Interviewer: The target is a peptidase A2 domain-containing protein from a Cloacimonadota bacterium.

Target sequence: MTVEGYIHQDGTPFIDVLLEIPNFRIRRKVSFLIDTGSPVTILSERDARKLKLNFKKMKIADDAIMGLGGFAETYVLQDVRLHFISNGHMIDLSLHNLFVSKAVTQDEDIINQIPSLLGRDVLRNFMLLFDEKKGTVSLQKTAQ

Starting minibinder: NRRLVEALREMLRELLKEMREFLEERAKRGGDDEEDEEEDEIVFGIMLRLFFQLARVFLRFARREARRR

A model of the two together, with the target as the first chain:
């Protein structure tokens, strides 16, 4: 089963994911940058704001992580679900920890430029096919 | 868009400083605990990915400013 992404003008691969956060009653589409360089999946402040998530109600990531809060504050949403939709079929994945990065800047222009990242915690479930010359990117889930 | 390029440059400088301080603090602990080491790798990884996303955005806007000659 194959889920198609898209390639931005600058060559960056993205994929649309239906993000479900049951504890916040959210089920909305989010475009993720496909990032093999990230060990974890990270929701950006831009996208968290679009989802109307209240940072004051989110769990703060572990104390060691928050020790870096001088530049970027990190939060976590637990037990979220990711739905990858292709031609009437849906691949559903549970993600134990979704990290949320809040930039310390108040500059909306900067916040709006930083995308959410789909990391290896999710990508390991798929074979990634990326062909920039053809302008195609997809995630393929093999049977078992 | 010159203001945005300068703001991005400053944020990159600040994040680089925090990344350096994180590594210095980690070195002081000596890395005796395997659980702390795994947590530190996740934290640093997140900082590193944020740094690269800001750099990508910075370069995009810096290229646009250079073309406006």
């Amino acid at each position: 089963m194959t889920v198609e992404g898209y390639i931005h003008q600058d060559g960056t691969p993205f994929i649309d994911v239906l993000l479900e956060i049951p504890n916040f009653r959210i089920r909305r589409k989010v475009s993720f940058l496909i990032d093999t360089g990230s060990p974890v999946t990270i929701l950006s402040e831009r996208d968290a704001r679009k989802l109307k998530l209240n940072f004051k109600k989110m769990k703060i990531a572990d104390d060691a992580i928050m020790g870096l809060g001088g530049f970027a504050e990190t939060y976590v949403l637990q037990d979220v679900r990711l739905h990858f939709i292709s031609n009437g079929h849906m691949i559903d994945l549970s993600l134990h920890n979704l990290f949320v990065s809040k930039a310390v800047t108040q500059d909306e222009d900067i916040i709006n430029q930083i995308p959410s990242l789909l990391g290896r915690d999710v990508l390991r479930n798929f074979m990634l096919l990326f062909d920039e010359k053809k302008g195609t990117v997809s995630l393929q889930k093999t049977a078992q | 868009n010159r203001r945005l390029v300068e703001a991005l440059r400053e944020m990159l400088r600040e994040l680089l400083k925090e990344m350096r301080e994180f590594l210095e603090e980690r070195a002081k602990r000596g890395g005796d605990d395997e659980e702390d080491e795994e947590e530190d790798e996740i934290v640093f990884g997140i900082m590193l990915r944020l740094f690269f996303q800001l750099a990508r955005v910075f370069l995009r806007f810096a290229r646009r400013e250079a073309r406006r000659r």

Designer: Every structure and binding outcome discussed here is a computational prediction, not a measurement.

Interviewer: The first round makes E39M and D40A on the binder's second helix. Glu39 sits near the target's Asp62, while Asp40 has no steady contact.

Designer: Predicted affinity is higher, so this becomes the template for further substitutions. Met39 grazes target Ala61 and Phe99, and Ala40 makes no steady contact. Removing negative charge near Asp62 probably relieves repulsion, though neither substitution is tested alone.

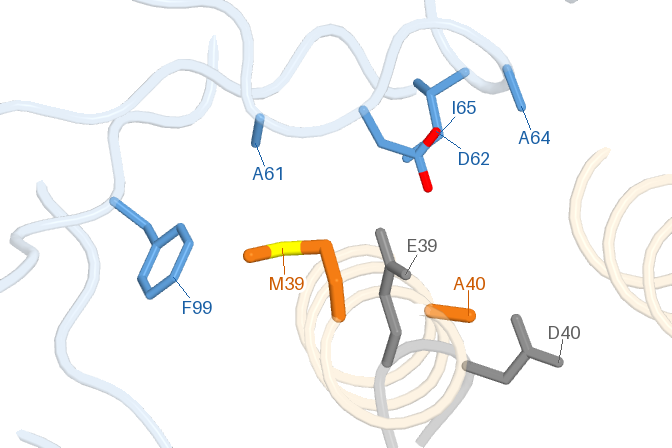
E39M and D40A near target Asp62 and Phe99, with old side chains gray, new ones orange and target residues blue. Each close-up shows one of several predicted models, with close polar atoms joined by dashes; only those that persist from model to model count as bonds in the text.

Interviewer: Next come E14M, E18V and R56K. Both glutamates, on the first helix, touch target Phe71, and Glu18 hydrogen-bonds to its backbone. Arg56 brushes target Asp10, Gln113 and Pro115.

Designer: Predicted binding is weaker, and the template stays. Met14 lies against target Gly70 and Phe71, Val18 meets Leu68, and Lys56 has no steady partner. Binder Leu8 and Met11 leave target Ile110, so the first helix may sit less well.

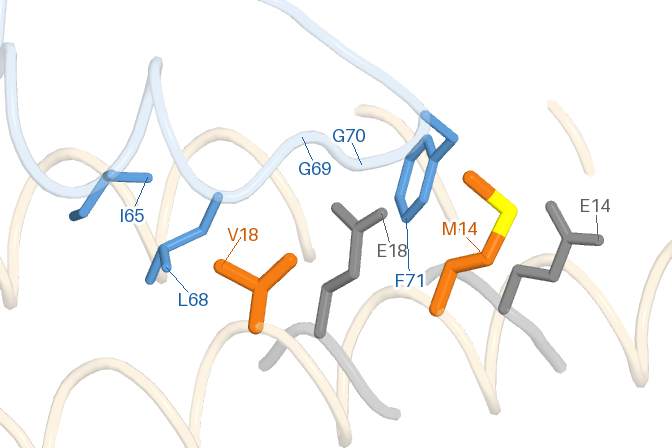
E18V and E14M near target Leu68, Gly70 and Phe71, with the old binder laid onto the new pose.

Interviewer: What about I42L and L54I? The binder's Ile42 rests on target Val40 and Phe99, and Leu54 on target Ile114.

Designer: Predicted affinity is essentially unchanged, so neither is kept. Both new residues retain those partners, suggesting that these hydrophobic patches tolerate a different branching at the same size.

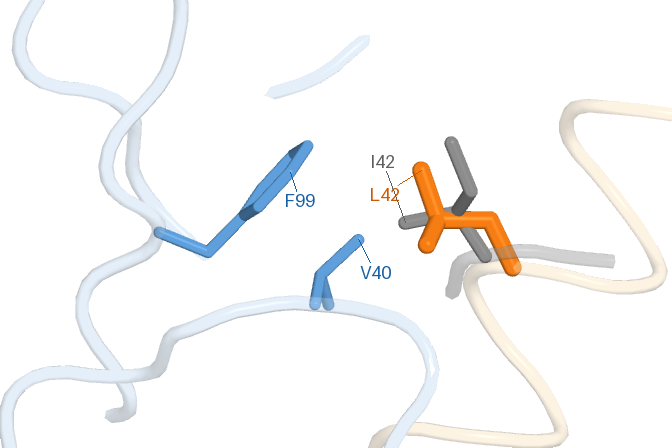
I42L beside target Val40 and Phe99.

Interviewer: Now E18Y, I42W and R60L. Glu18 holds target Phe71, and Ile42 covers Val40 and Phe99. Arg60 forms a salt bridge with target Asp10 and a hydrogen bond with Gln113.

Designer: The combination has lower predicted affinity and is dropped. No reliable pose emerges. The bulky rings might crowd the interface, or the lost polar contacts might matter.

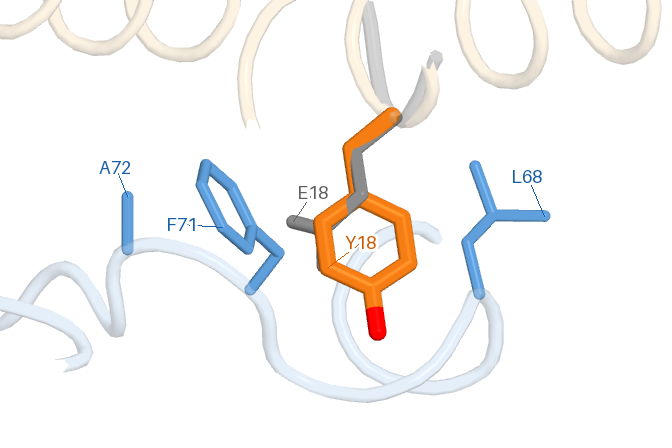
E18Y near target Leu68, Phe71 and Ala72.

Interviewer: And A40E with R49L? Ala40 has no steady partner. Arg49 pairs with target Asp35 and lies across Gly37, Ser38, Ile42 and Leu117.

Designer: Weaker predicted binding rules them out. The binder's placement is uncertain, but leucine cannot form that salt bridge, and Glu40 restores negative charge where an aspartate was removed. Either could hurt.

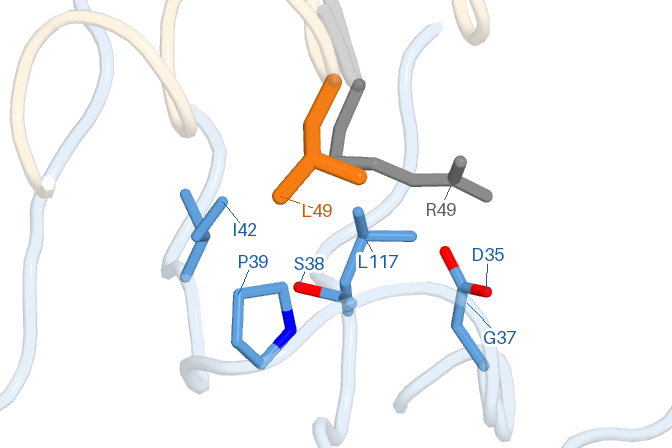
R49L near target Asp35, Gly37 and Ser38.

Interviewer: Then V5I, L8A and E18A, all on the first helix. Val5 has no steady contact, Leu8 touches target Ile110, and Glu18 bonds to the target's Phe71 backbone.

Designer: Predicted binding is stronger, and all three enter the template. Ile5 stays off the target, Ala8 skims Ile110, and Ala18 still touches Phe71. Binder Arg29 now reaches target Ala64. Smaller side chains may let the helix settle, which would fit the poorer results with valine and tyrosine at 18, although each came with other substitutions.

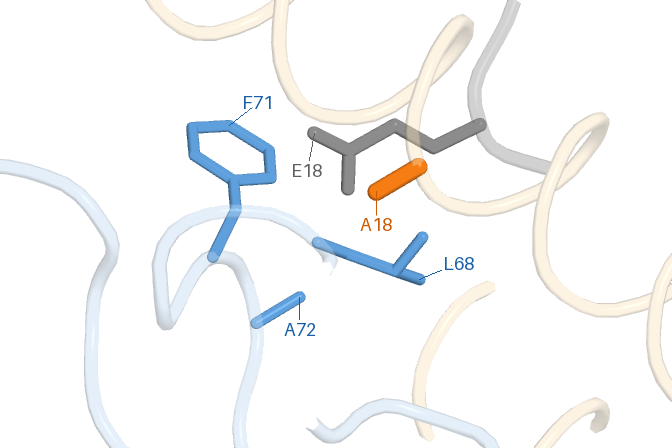
E18A near target Leu68, Phe71 and Ala72.

Interviewer: How do R3Y, A7M and F22H fare? Arg3 forms salt bridges with target Asp107 and Asp109, Ala7 brushes Asp107 and Ile110, and Phe22 covers Asp62, Ala64 and Ile65.

Designer: Predicted affinity is much lower, so the template holds. Met7 meets target Ile110, but Tyr3 has no steady partner and His22 keeps only Ile65. Losing both charge pairing and hydrophobic coverage plausibly explains the drop.

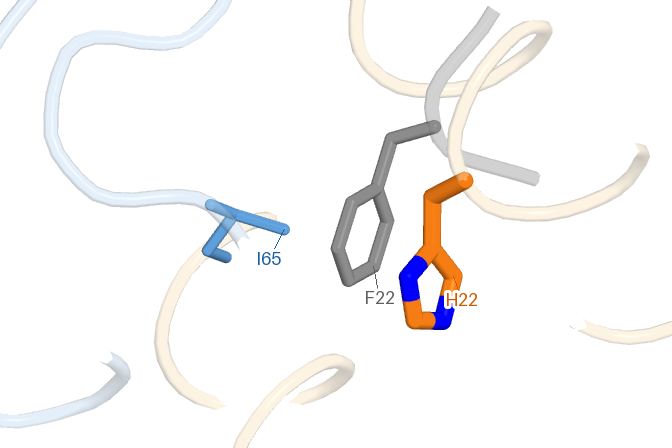
F22H beside target Ile65, with the old binder laid onto the new pose.

Interviewer: L15T comes alone. Leu15 only just reaches target Ala72.

Designer: This raises predicted affinity and is carried forward. Thr15 hydrogen-bonds to the backbone of target Phe71, and binder Met11, Leu50 and Leu54 gain contact with that residue. A small polar side chain seems to suit the exposed backbone while leaving room for its neighbors.

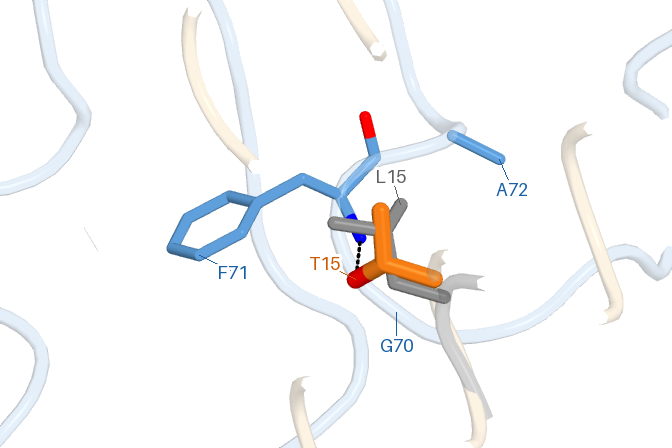
L15T beside target Gly70, Phe71 and Ala72.

Interviewer: Next are R9Q, E25A and Q53S. Arg9 has no steady contact, Glu25 touches target Ala64, and Gln53 spans Ile114, Pro115 and Leu117.

Designer: They weaken predicted binding and are discarded. Gln9 finds no partner, Ala25 meets target Leu68, and Ser53 only grazes Ile114. Serine is probably too short to cover that patch, though Thr15's hydrogen bond also disappears.

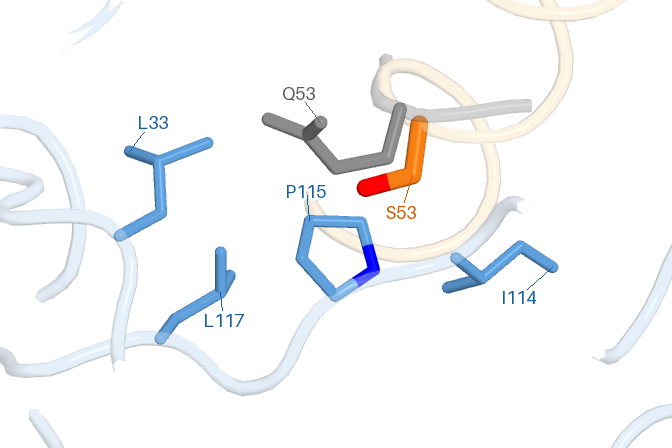
Q53S near target Ile114, Pro115 and Leu117.

Interviewer: What of M47I and L50P? Met47 rests on target Ala72, and Leu50 on Phe71 and Ser101.

Designer: Predicted binding is far weaker, and neither survives. There is no dependable pose to inspect. Proline lacks the backbone hydrogen a helix needs and may distort the second helix, but Ile47 could contribute too.

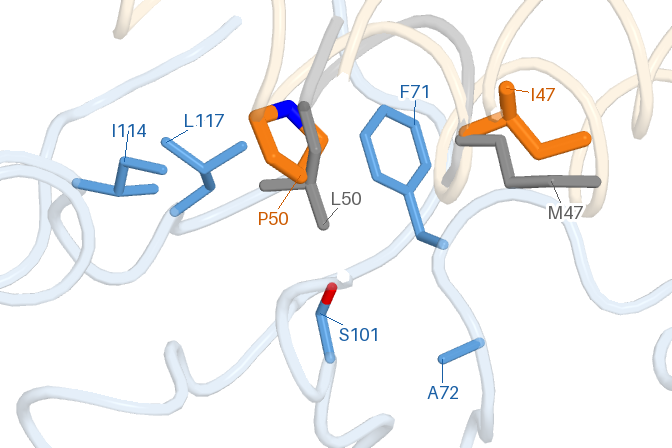
L50P and M47I near target Phe71, Ala72 and Ser101.

Interviewer: Now R3Y is paired with E14F. Arg3 bridges target Asp107 and Asp109, while Glu14 brushes Gly69 and Gly70.

Designer: Predicted affinity comes out lower, leaving the template in place. Tyr3 hydrogen-bonds to target Asp107, a likely poor trade for the salt bridges. Phe14 reaches target Phe71, but binder Met11, Thr15 and Leu50 lose their contacts there, perhaps displaced by the new ring.

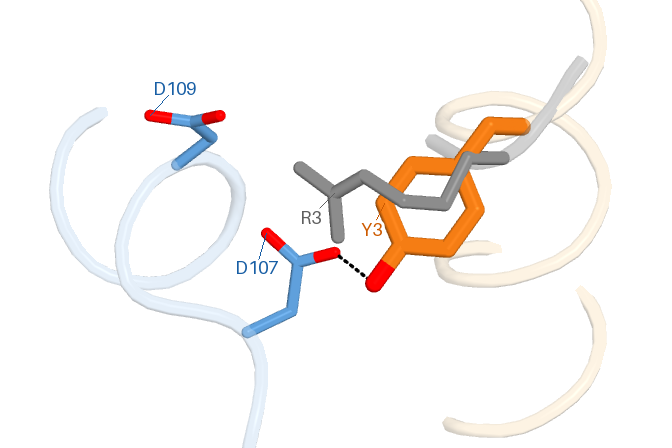
R3Y beside target Asp107 and Asp109.

Interviewer: And R26H with A40V? Arg26 forms a salt bridge with target Asp62, which Ala40 lightly touches.

Designer: The pair is rejected, with much weaker predicted binding. Neither new residue contacts the target steadily. Histidine, shorter and mostly uncharged, probably cannot replace arginine beside Asp62, and valine is less favorable in a helix than alanine.

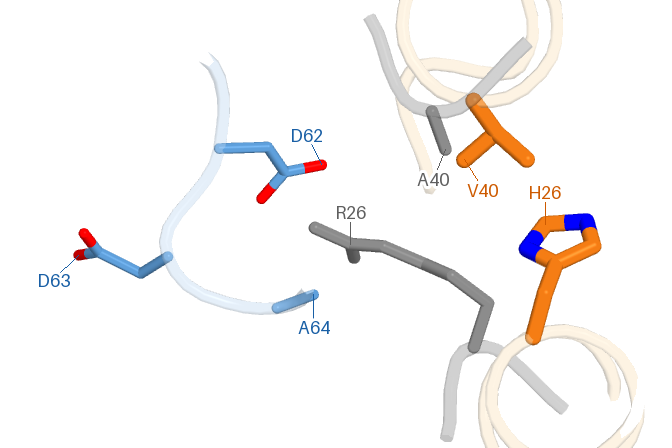
R26H and A40V near target Asp62, Asp63 and Ala64.

Interviewer: A7K is a single substitution. Ala7 sits at the edge of target Asp107 and Ile110.

Designer: Predicted affinity is lower, so alanine stays. Lys7 lies against both residues but forms no salt bridge. The contacts don't explain the loss, though methionine here also belonged to a poorer design.

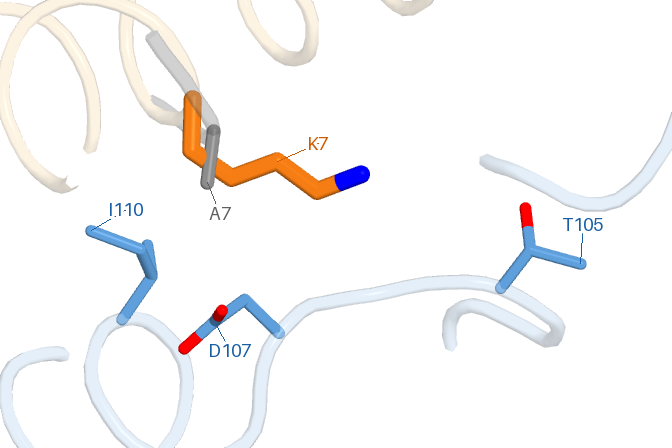
A7K near target Asp107 and Ile110.

Interviewer: Then E25F and R49H. Glu25 touches target Ala64, and Arg49 pairs with Asp35 while lying against Gly37 and Ser38.

Designer: Predicted binding becomes far weaker, and both are dropped. The pose is unreliable, as in the round with Leu49. That points toward the missing Asp35 salt bridge, without clearing Phe25.

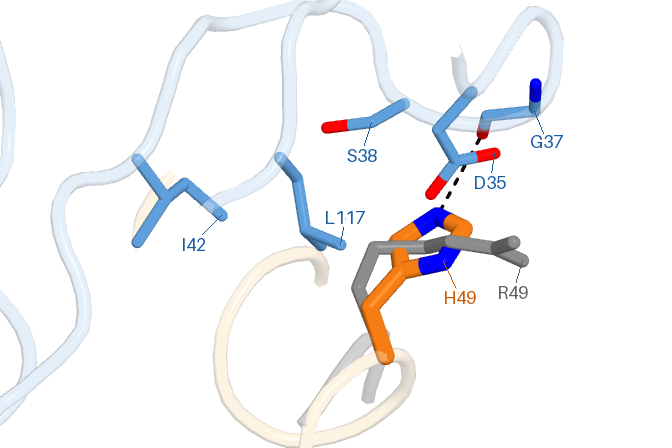
R49H near target Asp35, Gly37 and Ser38.

Interviewer: What does M47Y do by itself? Met47 lies against target Ala72.

Designer: It sharply lowers predicted affinity, so methionine remains. Tyr47 touches target Ala72 and hydrogen-bonds to its backbone, yet binder Thr15 and Leu50 lose their hold on Phe71. This spot may need a slender, flexible side chain, which neither tyrosine nor isoleucine offers.

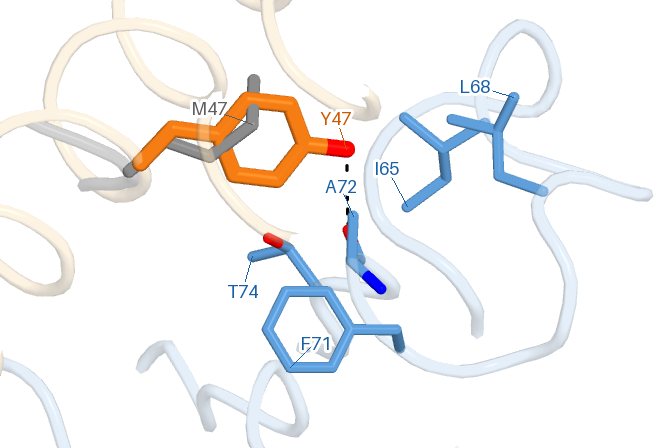
M47Y near target Phe71, Ala72 and Thr74.

Interviewer: Next, M11A, D36S and F58L. Met11 touches target Phe71, Thr105 and Ile110. Asp36 and Phe58 have no steady target contact.

Designer: Predicted affinity is higher, making this the new template. Ala11 keeps Thr105, while Ser36 and Leu58 stay off the target. Binder Glu14 and Thr15 now meet target Val104, and several Phe71 contacts vanish, including Thr15's hydrogen bond, so that bond appears dispensable. Less bulk may let the first helix reseat, but the credit can't be divided.

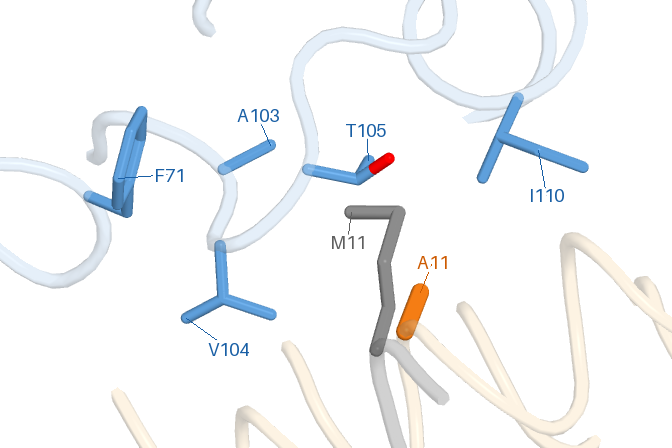
M11A near target Phe71, Val104 and Thr105.

Interviewer: How about E21R and F61K? Glu21 rests on target Leu68, and Phe61 on Gln113.

Designer: The result is weaker predicted binding, and the template stands. Arg21 keeps Leu68, but Lys61 scarcely reaches Gln113, and binder Arg56 loses its hydrogen bond to target Thr12. A flat ring may cover Gln113 better than a flexible chain.

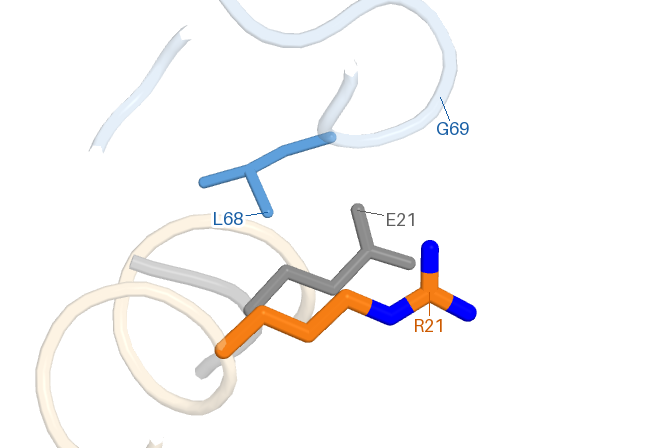
E21R beside target Leu68 and Gly69.

Interviewer: Now R49W and V57Y. Arg49 pairs with target Asp35, hydrogen-bonds to the Gly37 backbone, and touches Ser38, Ile42 and Leu117. Val57 touches target Gln113.

Designer: Predicted affinity is far lower, so neither is adopted. Trp49 lies against target Ile42, Ile114, Pro115 and Leu117. Tyr57 keeps Gln113, but binder Arg60 loses its hydrogen bond there. Hydrophobic contact apparently cannot replace Arg49's polar bonds, consistent with the leucine and histidine rounds.

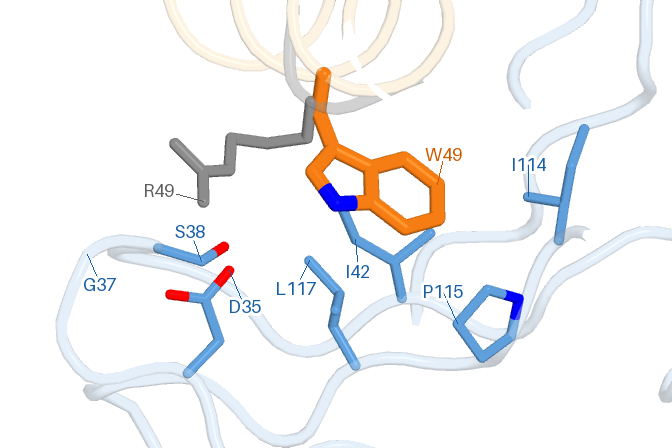
R49W near target Asp35, Ile114 and Leu117.

Interviewer: And I42A, M47L and F61M? Binder Ile42 covers target Val40 and Phe99, Met47 brushes Ile65, Leu68 and Ala72, and Phe61 touches Gln113.

Designer: Together they give much weaker predicted binding and are set aside. Ala42 keeps only Phe99, Leu47 rests on Ala72, and Met61 only skims Gln113. Thinner hydrophobic coverage is a likely cause, and branched leucine may also fit poorly at 47.

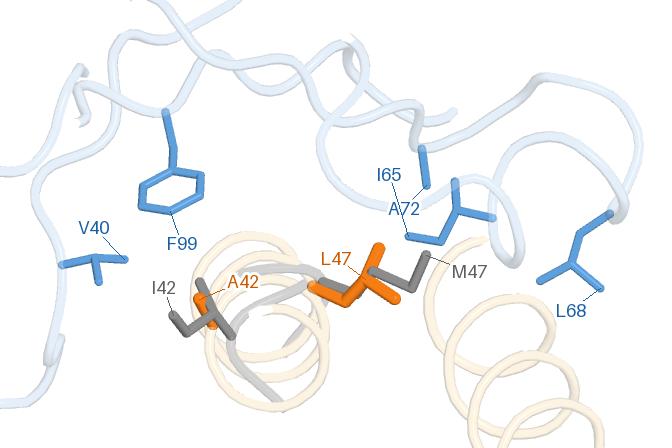
I42A and M47L near target Val40, Ala72 and Phe99.

Interviewer: Which design is best overall?

Designer: The template carrying V5I, L8A, M11A, L15T, E18A, D36S, E39M, D40A and F58L. Its predicted binding is far stronger than the starting design's, and its interface is confidently modelled.

Final sequence: NRRLIEAAREALRETLKAMREFLEERAKRGGDDEESEEMAEIVFGIMLRLFFQLARVLLRFARREARRR

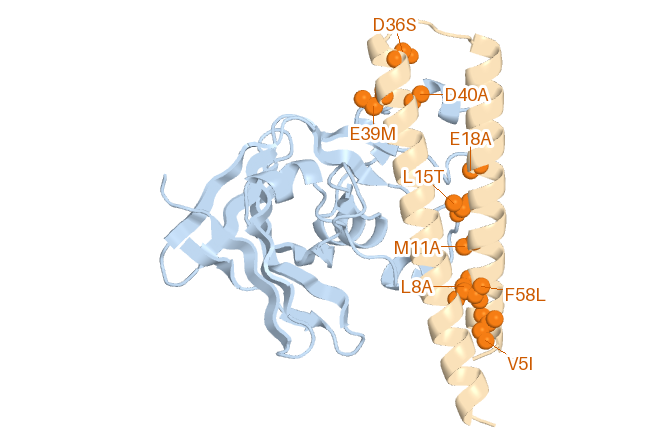
The final complex, with the target pale blue, the binder pale orange and side chains that differ from the start as orange spheres.

Interviewer: What does this target want from a binder?

Designer: The predictions favor arginines facing its aspartates: Arg49 at Asp35, Arg3 at Asp107 and Asp109, and Arg26 at Asp62. Binder Arg29 and Arg56 add salt bridges to target Asp63 and Asp10, and Arg60 hydrogen-bonds to Gln113.

They also favor well-fitted packing, with medium hydrophobic side chains at binder positions 39, 42 and 46 over target Phe99, and at 50 and 54 over Ile114. Binder Phe22 covers target Ile65, Gln53 spans Pro115 and Leu117, and Phe61 shields Gln113. Position 47 does best as methionine, and the first helix with alanine at 7, 8, 11 and 18 and threonine at 15.

They disfavor replacing the arginines at 3, 26 and 49, placing acids near target Asp62, putting proline in the second helix, and adding bulk near target Phe71 and Ala72. Because most substitutions came in groups, the single-position evidence is firmest for Thr15, Ala7 and Met47.